# Editing a minibinder against an Arm DNA-binding domain-containing protein

A phenylalanine juts from a target helix into a cluster of oily binder side chains. It belongs to an Arm DNA-binding domain-containing protein from Aestuariivivens sediminicola, and the sequence used here may be just one domain of it. All structures and binding outcomes below are computed predictions, with no laboratory measurement behind them.

Target: MIKLNILIVITSSRIRRDNKASLICRITYDKSRKQFSTGLFINPKHWNSKQQYVELPEPDAELKNTQLSLIKIKLSQAYNYLGHLYKFIKSHPIKLVVTV

Starting minibinder, 94 residues: EEISLLDVLELFLSFAQQAASASSSSSSERYLYLISEDGKSAIIFKVSNGEVDISVQAADEEELEEFEKEVEENKEAFIALVKFLLELFEEEEQ

Here is the predicted structure of the unmutated complex.
């Protein structure tokens, strides 16, 4: 089974006026990649990319780390069920349409 | 063209993000349609006030009954998928 890889990436090339950058959730599956914003902004100096961790003295670092962990858990839980939908779509020639 | 697993995930992430935003605006309904290539059948995901519902449509009554049974067999998994994705975005509400 191909693994869903989840990596948190900081956008150091797009720093806001308050010296904070966005933490982006990057999802890799097979050879494909998709990203979405975590909604978190931190000083890039406080991001440990190897440990995937927000370091002190970042304000609310513990809360932000909890939120990042929760994102990983929720994505993994969603992935457990995604296979059912994907198998259904493959057995029915479905053309995807999004409406609001 | 053949849809990939990650394409399905991205579609549902986008849907969940939009639905969570609408929920904070209150009284909003969001719909996602998965429509067959022939346009004759569809699965409809509805999110309203954080609740997830699934319904089906088909042009043919006989085809609808069989299609609905197959969706029902997977309904819990489909609902769980959407619920977990919604939780990614709803925790930032207030």

That phenylalanine, target F88, lies toward one end of a hydrophobic stripe that includes L75, A78, L82 and L85. Two binder helices cover the stripe, while a binder strand pairs with the target's tail. Each candidate is made from the working design, the best so far, and compared with it.

## F12R

Binder F12, on the first helix, rests against target L85. With arginine there, predicted affinity is much lower, and no reliable binding pose emerges. The likely cause is the cost of burying a charge against a hydrophobic surface. F12 stays.

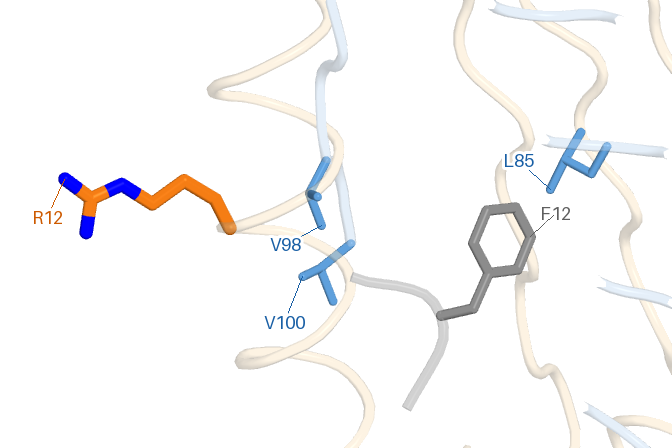
F12R is overlaid on the earlier pose, with the old side chain gray, the new one orange, and target L85, V98 and V100 blue. Each close-up shows one of several predicted models, with close polar atoms joined by dashes; the discussion ignores those that don't recur across predictions.

## I35L+A80E

On the binder's first strand, I35 makes a backbone hydrogen bond with target K95; on its second helix, A80 touches target Y81. The pair is predicted to be strongly deleterious and is dropped. L35 keeps the bond, but E80 only grazes target K74. The binder shifts, and its V8 and F12 lose target L85. Poorer hydrophobic packing may explain the result, though either edit could be responsible.

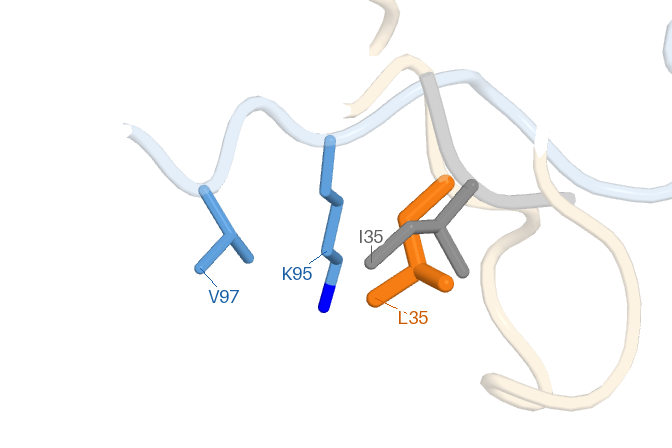
I35L is shown near target K95 and V97, with the old binder overlaid on the new pose.

## E37L+L81Y

Binder loop residue E37 lies against target P93 and K95, while L81 on the second helix meets target A78, L82 and L85. The predicted effect is negative, so neither edit is kept. Both new residues retain the old partners, leaving the result unexplained by contacts. Tyrosine may be too bulky or polar for the stripe.

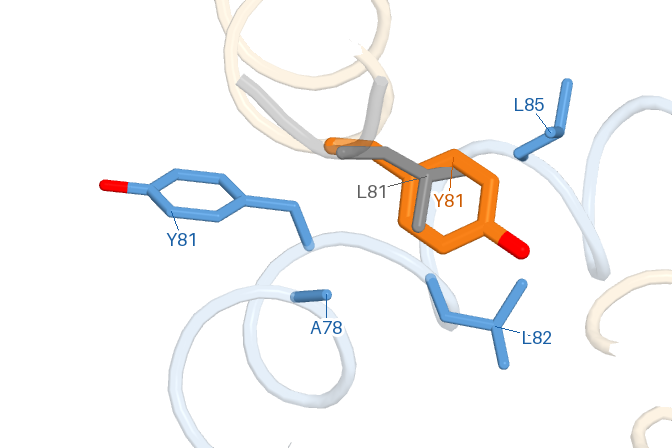
L81Y is shown with target A78, Y81, L82 and L85.

## L88I

Late in the second helix, binder L88 contacts target I71, K74 and L75. Isoleucine is predicted to be beneficial, and it enters the working design. I88 keeps target K74 and L75 and trades I71 for F36. The two side chains are isomers, so the gain probably reflects a better fit from branching closer to the backbone.

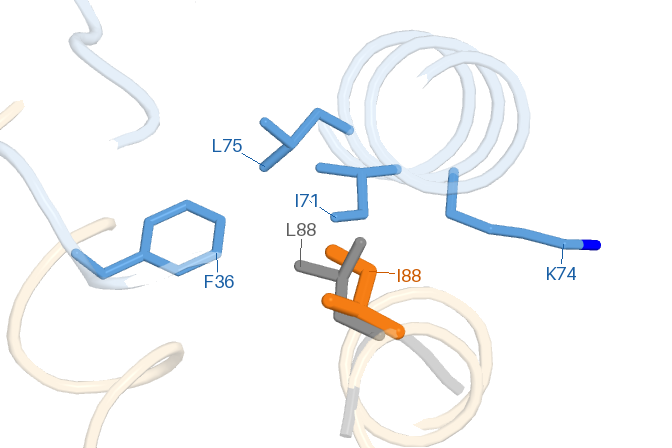
L88I appears among target F36, I71, K74 and L75.

## I3E

In the binder's opening loop, I3 touches target L96 and hydrogen-bonds through its backbone to target Y86. Predicted affinity is far lower with glutamate, and I3 is retained. The bond survives, but the L96 contact disappears and binder F12 parts from target L85. In this setting, glutamate seems to give up hydrophobic packing without finding a new partner.

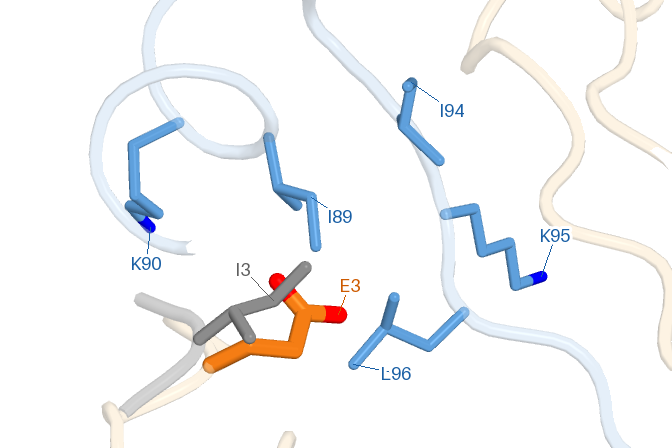
I3E is shown near target I89, K90, I94, K95 and L96.

## E92L

Binder E92, at the end of the second helix, has no consistent target partner. The edit is predicted to be neutral and is not adopted. L92 reaches target T38 and I71, and binder E91 picks up target L70. Added contacts at the rim evidently need not improve a design.

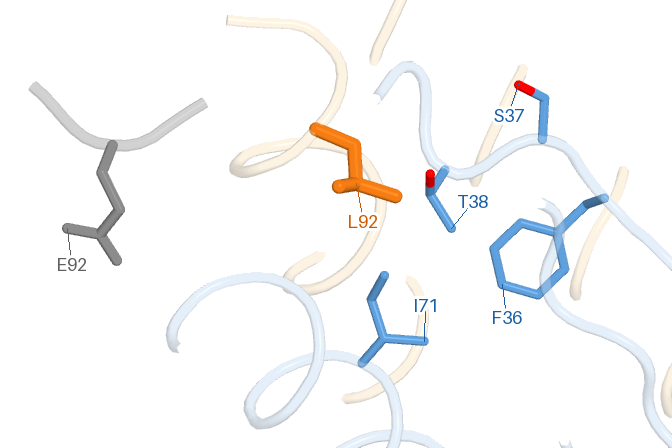
E92L is shown with target F36, S37, T38 and I71, the old binder overlaid on the new pose.

## F84N+E92L

Binder F84, on the second helix, lies across target Q77, A78 and Y81; its edit is paired with another try at the unengaged E92. Predicted affinity is higher, and both edits are carried forward. N84 keeps target Q77 and A78, while L92 touches target T38, Q67 and I71. Since E92L alone makes little difference, F84N appears to matter, by itself or in concert with it. A small amide may suit the stripe's polar edge.

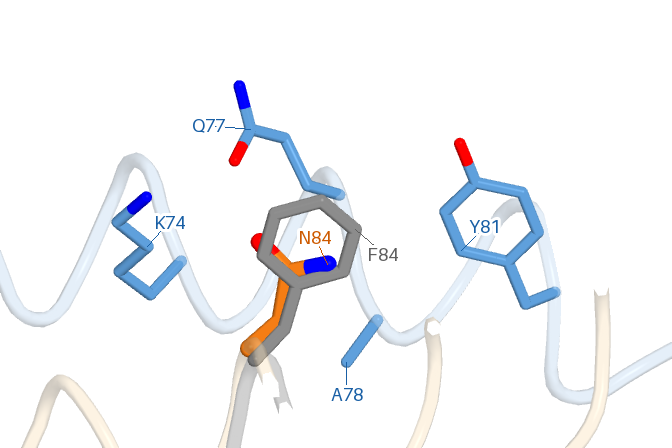
F84N sits beside target K74, Q77, A78 and Y81.

## L9Q+L81D

Binder L9, on the first helix, contacts target I27 and L82, and binder L81 covers the middle of the stripe. This candidate is predicted to be very harmful and is discarded. It yields no dependable pose, plausibly because polar groups must shed water here and get no hydrogen bonds in return. The two edits' shares cannot be separated.

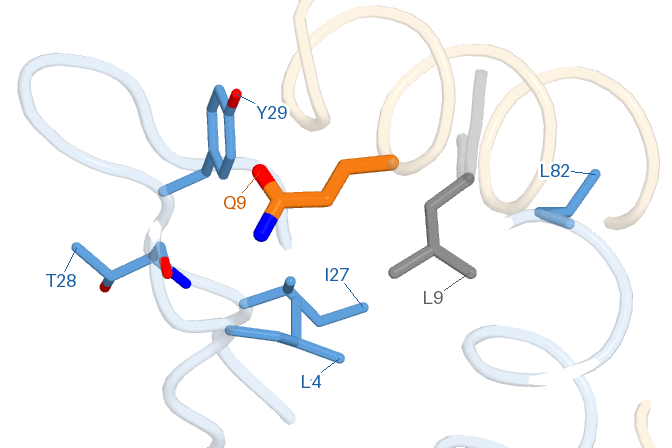
L9Q is shown with target L4, I27, T28, Y29 and L82.

## E2N

Binder E2, in the opening loop, forms a salt bridge with target K90. Replacing it is predicted to be harmless but brings no gain, so E2 remains. N2 has no lasting target contact, suggesting that the bridge contributes little, as is common for ion pairs exposed to water.

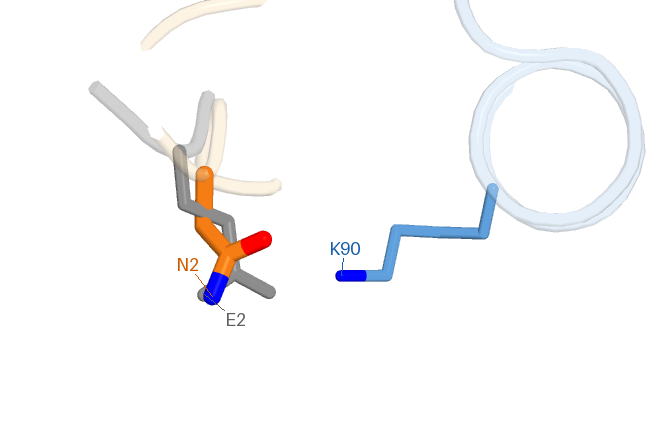
E2N is shown beside target K90.

## L5A+I35W+N84Q

On the first helix, binder L5 nestles among target Y29, Y79, L82 and Y86. Binder I35 pairs with target K95, and N84 touches target Q77 and A78. Together the edits are predicted to be deleterious, and none is kept. W35 now pairs with target V97 and bonds to T99, and Q84 adds target Y81, but A5 loses target Y79 and L82. The hollow left by alanine may outweigh those gains.

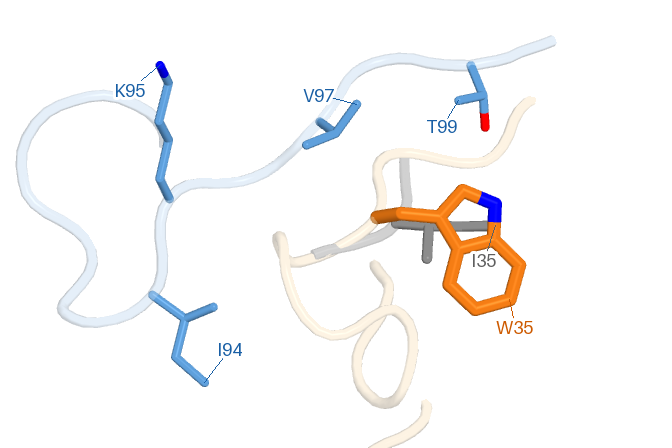
I35W appears alongside target I94, K95, V97 and T99.

## L9M+R30M+F78H

Binder L9 meets target I27 and L82, and strand residue R30 just brushes target V100. F78, on the binder's second helix, contacts target H84, L85 and F88. Predicted affinity is lower, leaving the working design unchanged. M9 turns to target A78, Y79 and L82, M30 settles on V100, and H78 retains only L85. Binder V71 also loses target F88, so looser packing around that ring is one plausible cause.

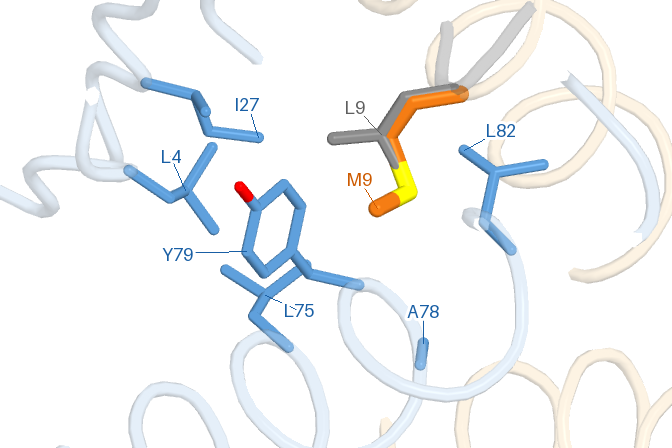
L9M is shown with target I27, L75, A78, Y79 and L82.

## L5Y+E10D

Binder L5 occupies its tyrosine-lined pocket, and E10, on the same helix, forms a salt bridge with target K34. The predicted effect is negative, and both edits are set aside. Y5 adds hydrogen bonds to the backbone of target Y79 and G83, while D10 touches K34 without the bridge. Aspartate may be too short, or tyrosine may crowd the pocket.

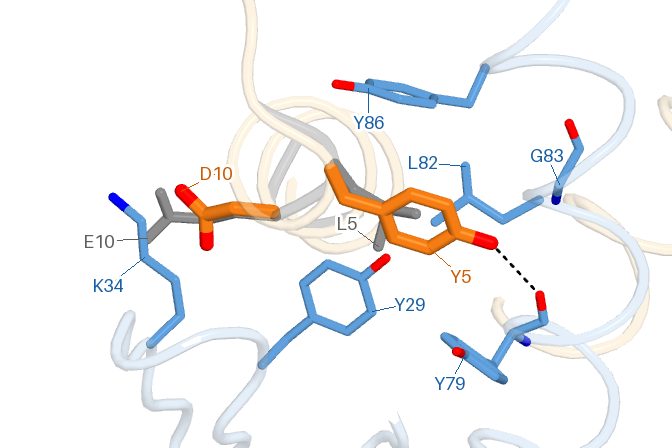
L5Y+E10D is shown with target Y29, K34, Y79, L82, G83 and Y86.

## I3E+L11K+Q17R

Binder I3 bonds through its backbone to target Y86, whereas L11 and Q17, on the first helix, have no regular partners. The combination is predicted to be helpful, and all three edits join the working design.

E3 keeps its bond and lies against target V97 and V98. Both E3 and K11 hydrogen-bond to the backbone of target V98, and R17 to that of target S37. Binder I35 and E37 give up their earlier backbone pairings. The target's tail seems to settle differently, offering E3 partners it lacks when introduced alone, though no single edit can claim the gain.

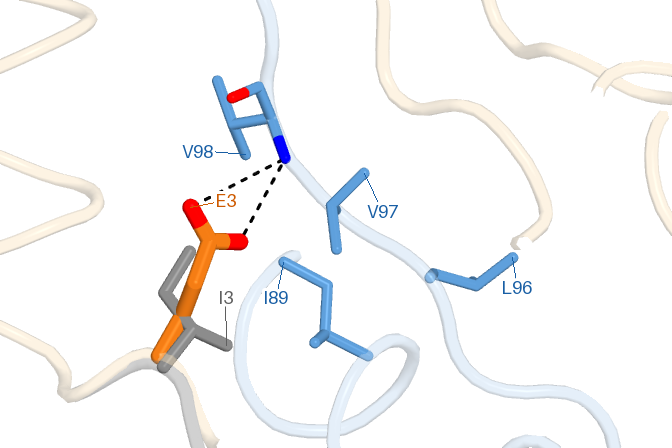
I3E is shown with target I89, L96, V97 and V98.

## E76K

Binder E76, on the second helix, makes no sustained contact with the target. Reversing its charge is predicted to be neutral, and E76 stays. Lysine finds no partner either, which probably explains the indifference.

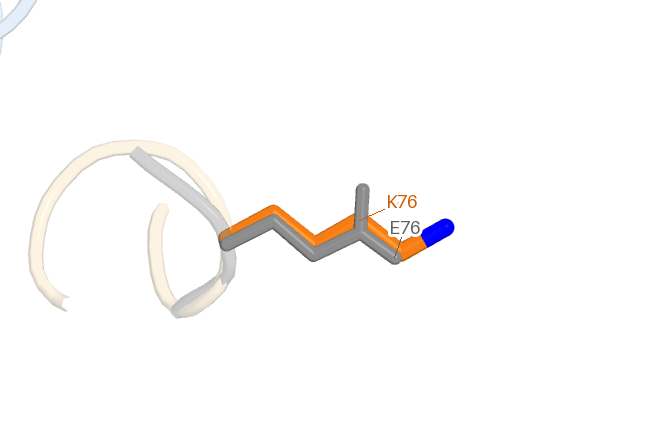
E76K is shown with no target residue near enough to draw.

## E1D+A77N

The backbone of binder E1 bonds to target K95, and A77, on the second helix, touches target Y81 and H84. Predicted affinity is about the same, so the pair is not taken up. D1 preserves the backbone bond. N77 gains a hydrogen bond to target H84 as binder N74 loses its own, perhaps an even exchange.

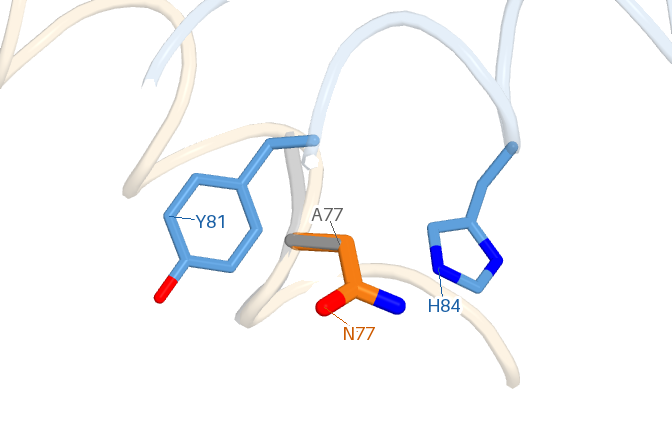
A77N lies next to target Y81 and H84.

## Y33I+N84E

Binder Y33, on the first strand, pairs backbone to backbone with target T99, and N84 now touches target K74 and A78. The predicted effect is strongly negative, and the candidate is rejected. E84 forms a salt bridge with target K74, but I33 pairs with target V98 instead, and binder E3 loses its bonds to target Y86 and V98. The slipped strand pairing may cost more than the bridge returns, although neither edit is tested alone.

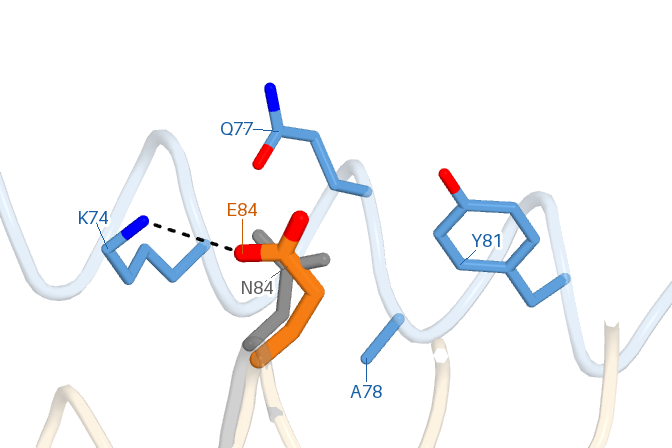
N84E is shown with target K74, Q77, A78 and Y81.

## The resulting design: I3E+L11K+Q17R+F84N+L88I+E92L

The best design overall carries these six edits. Its predicted affinity is much higher than that of the starting minibinder, and its interface is modelled with confidence.

Final sequence: EEESLLDVLEKFLSFARQAASASSSSSSERYLYLISEDGKSAIIFKVSNGEVDISVQAADEEELEEFEKEVEENKEAFIALVKNLLEIFEELEQ

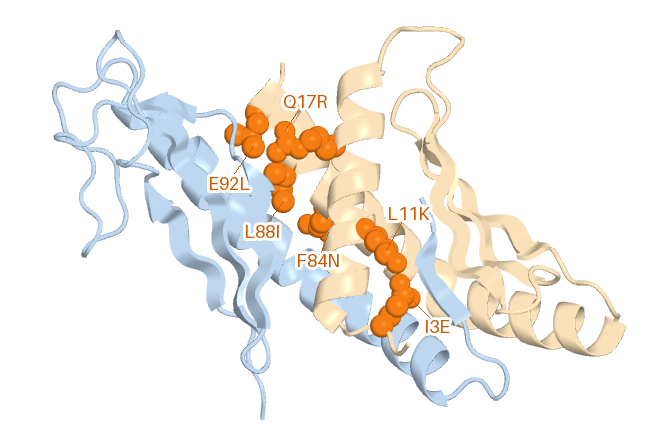
The final complex has the target in pale blue and the binder in pale orange, with side chains that differ from the start as orange spheres.

## What this target wants from a binder

The predictions favor a hydrophobic center, with leucines at binder positions 5, 9 and 81 and phenylalanines at 12 and 78 covering the target helix around L82 and L85. Binder I43 and F67 flank target F88. Toward the other end of the stripe, they favor isoleucine at binder position 88, and asparagine at 84 together with leucine at 92.

Around that center, the favored design keeps binder E10 within reach of target K34 and pairs binder Y33, I35 and E37 with the backbone of the target's tail. Binder E3, K11 and R17 add hydrogen bonds to the target backbone and are favored as a set; E3 without the others is strongly disfavored. Binder positions 1, 2, 76 and 77 tolerate the edits tried.

The predictions argue against putting charged or polar groups in the center, or making binder L5 much smaller or larger, though most of that evidence comes from combined edits. They also give little reason to pursue a new hydrogen bond or salt bridge at the expense of established packing.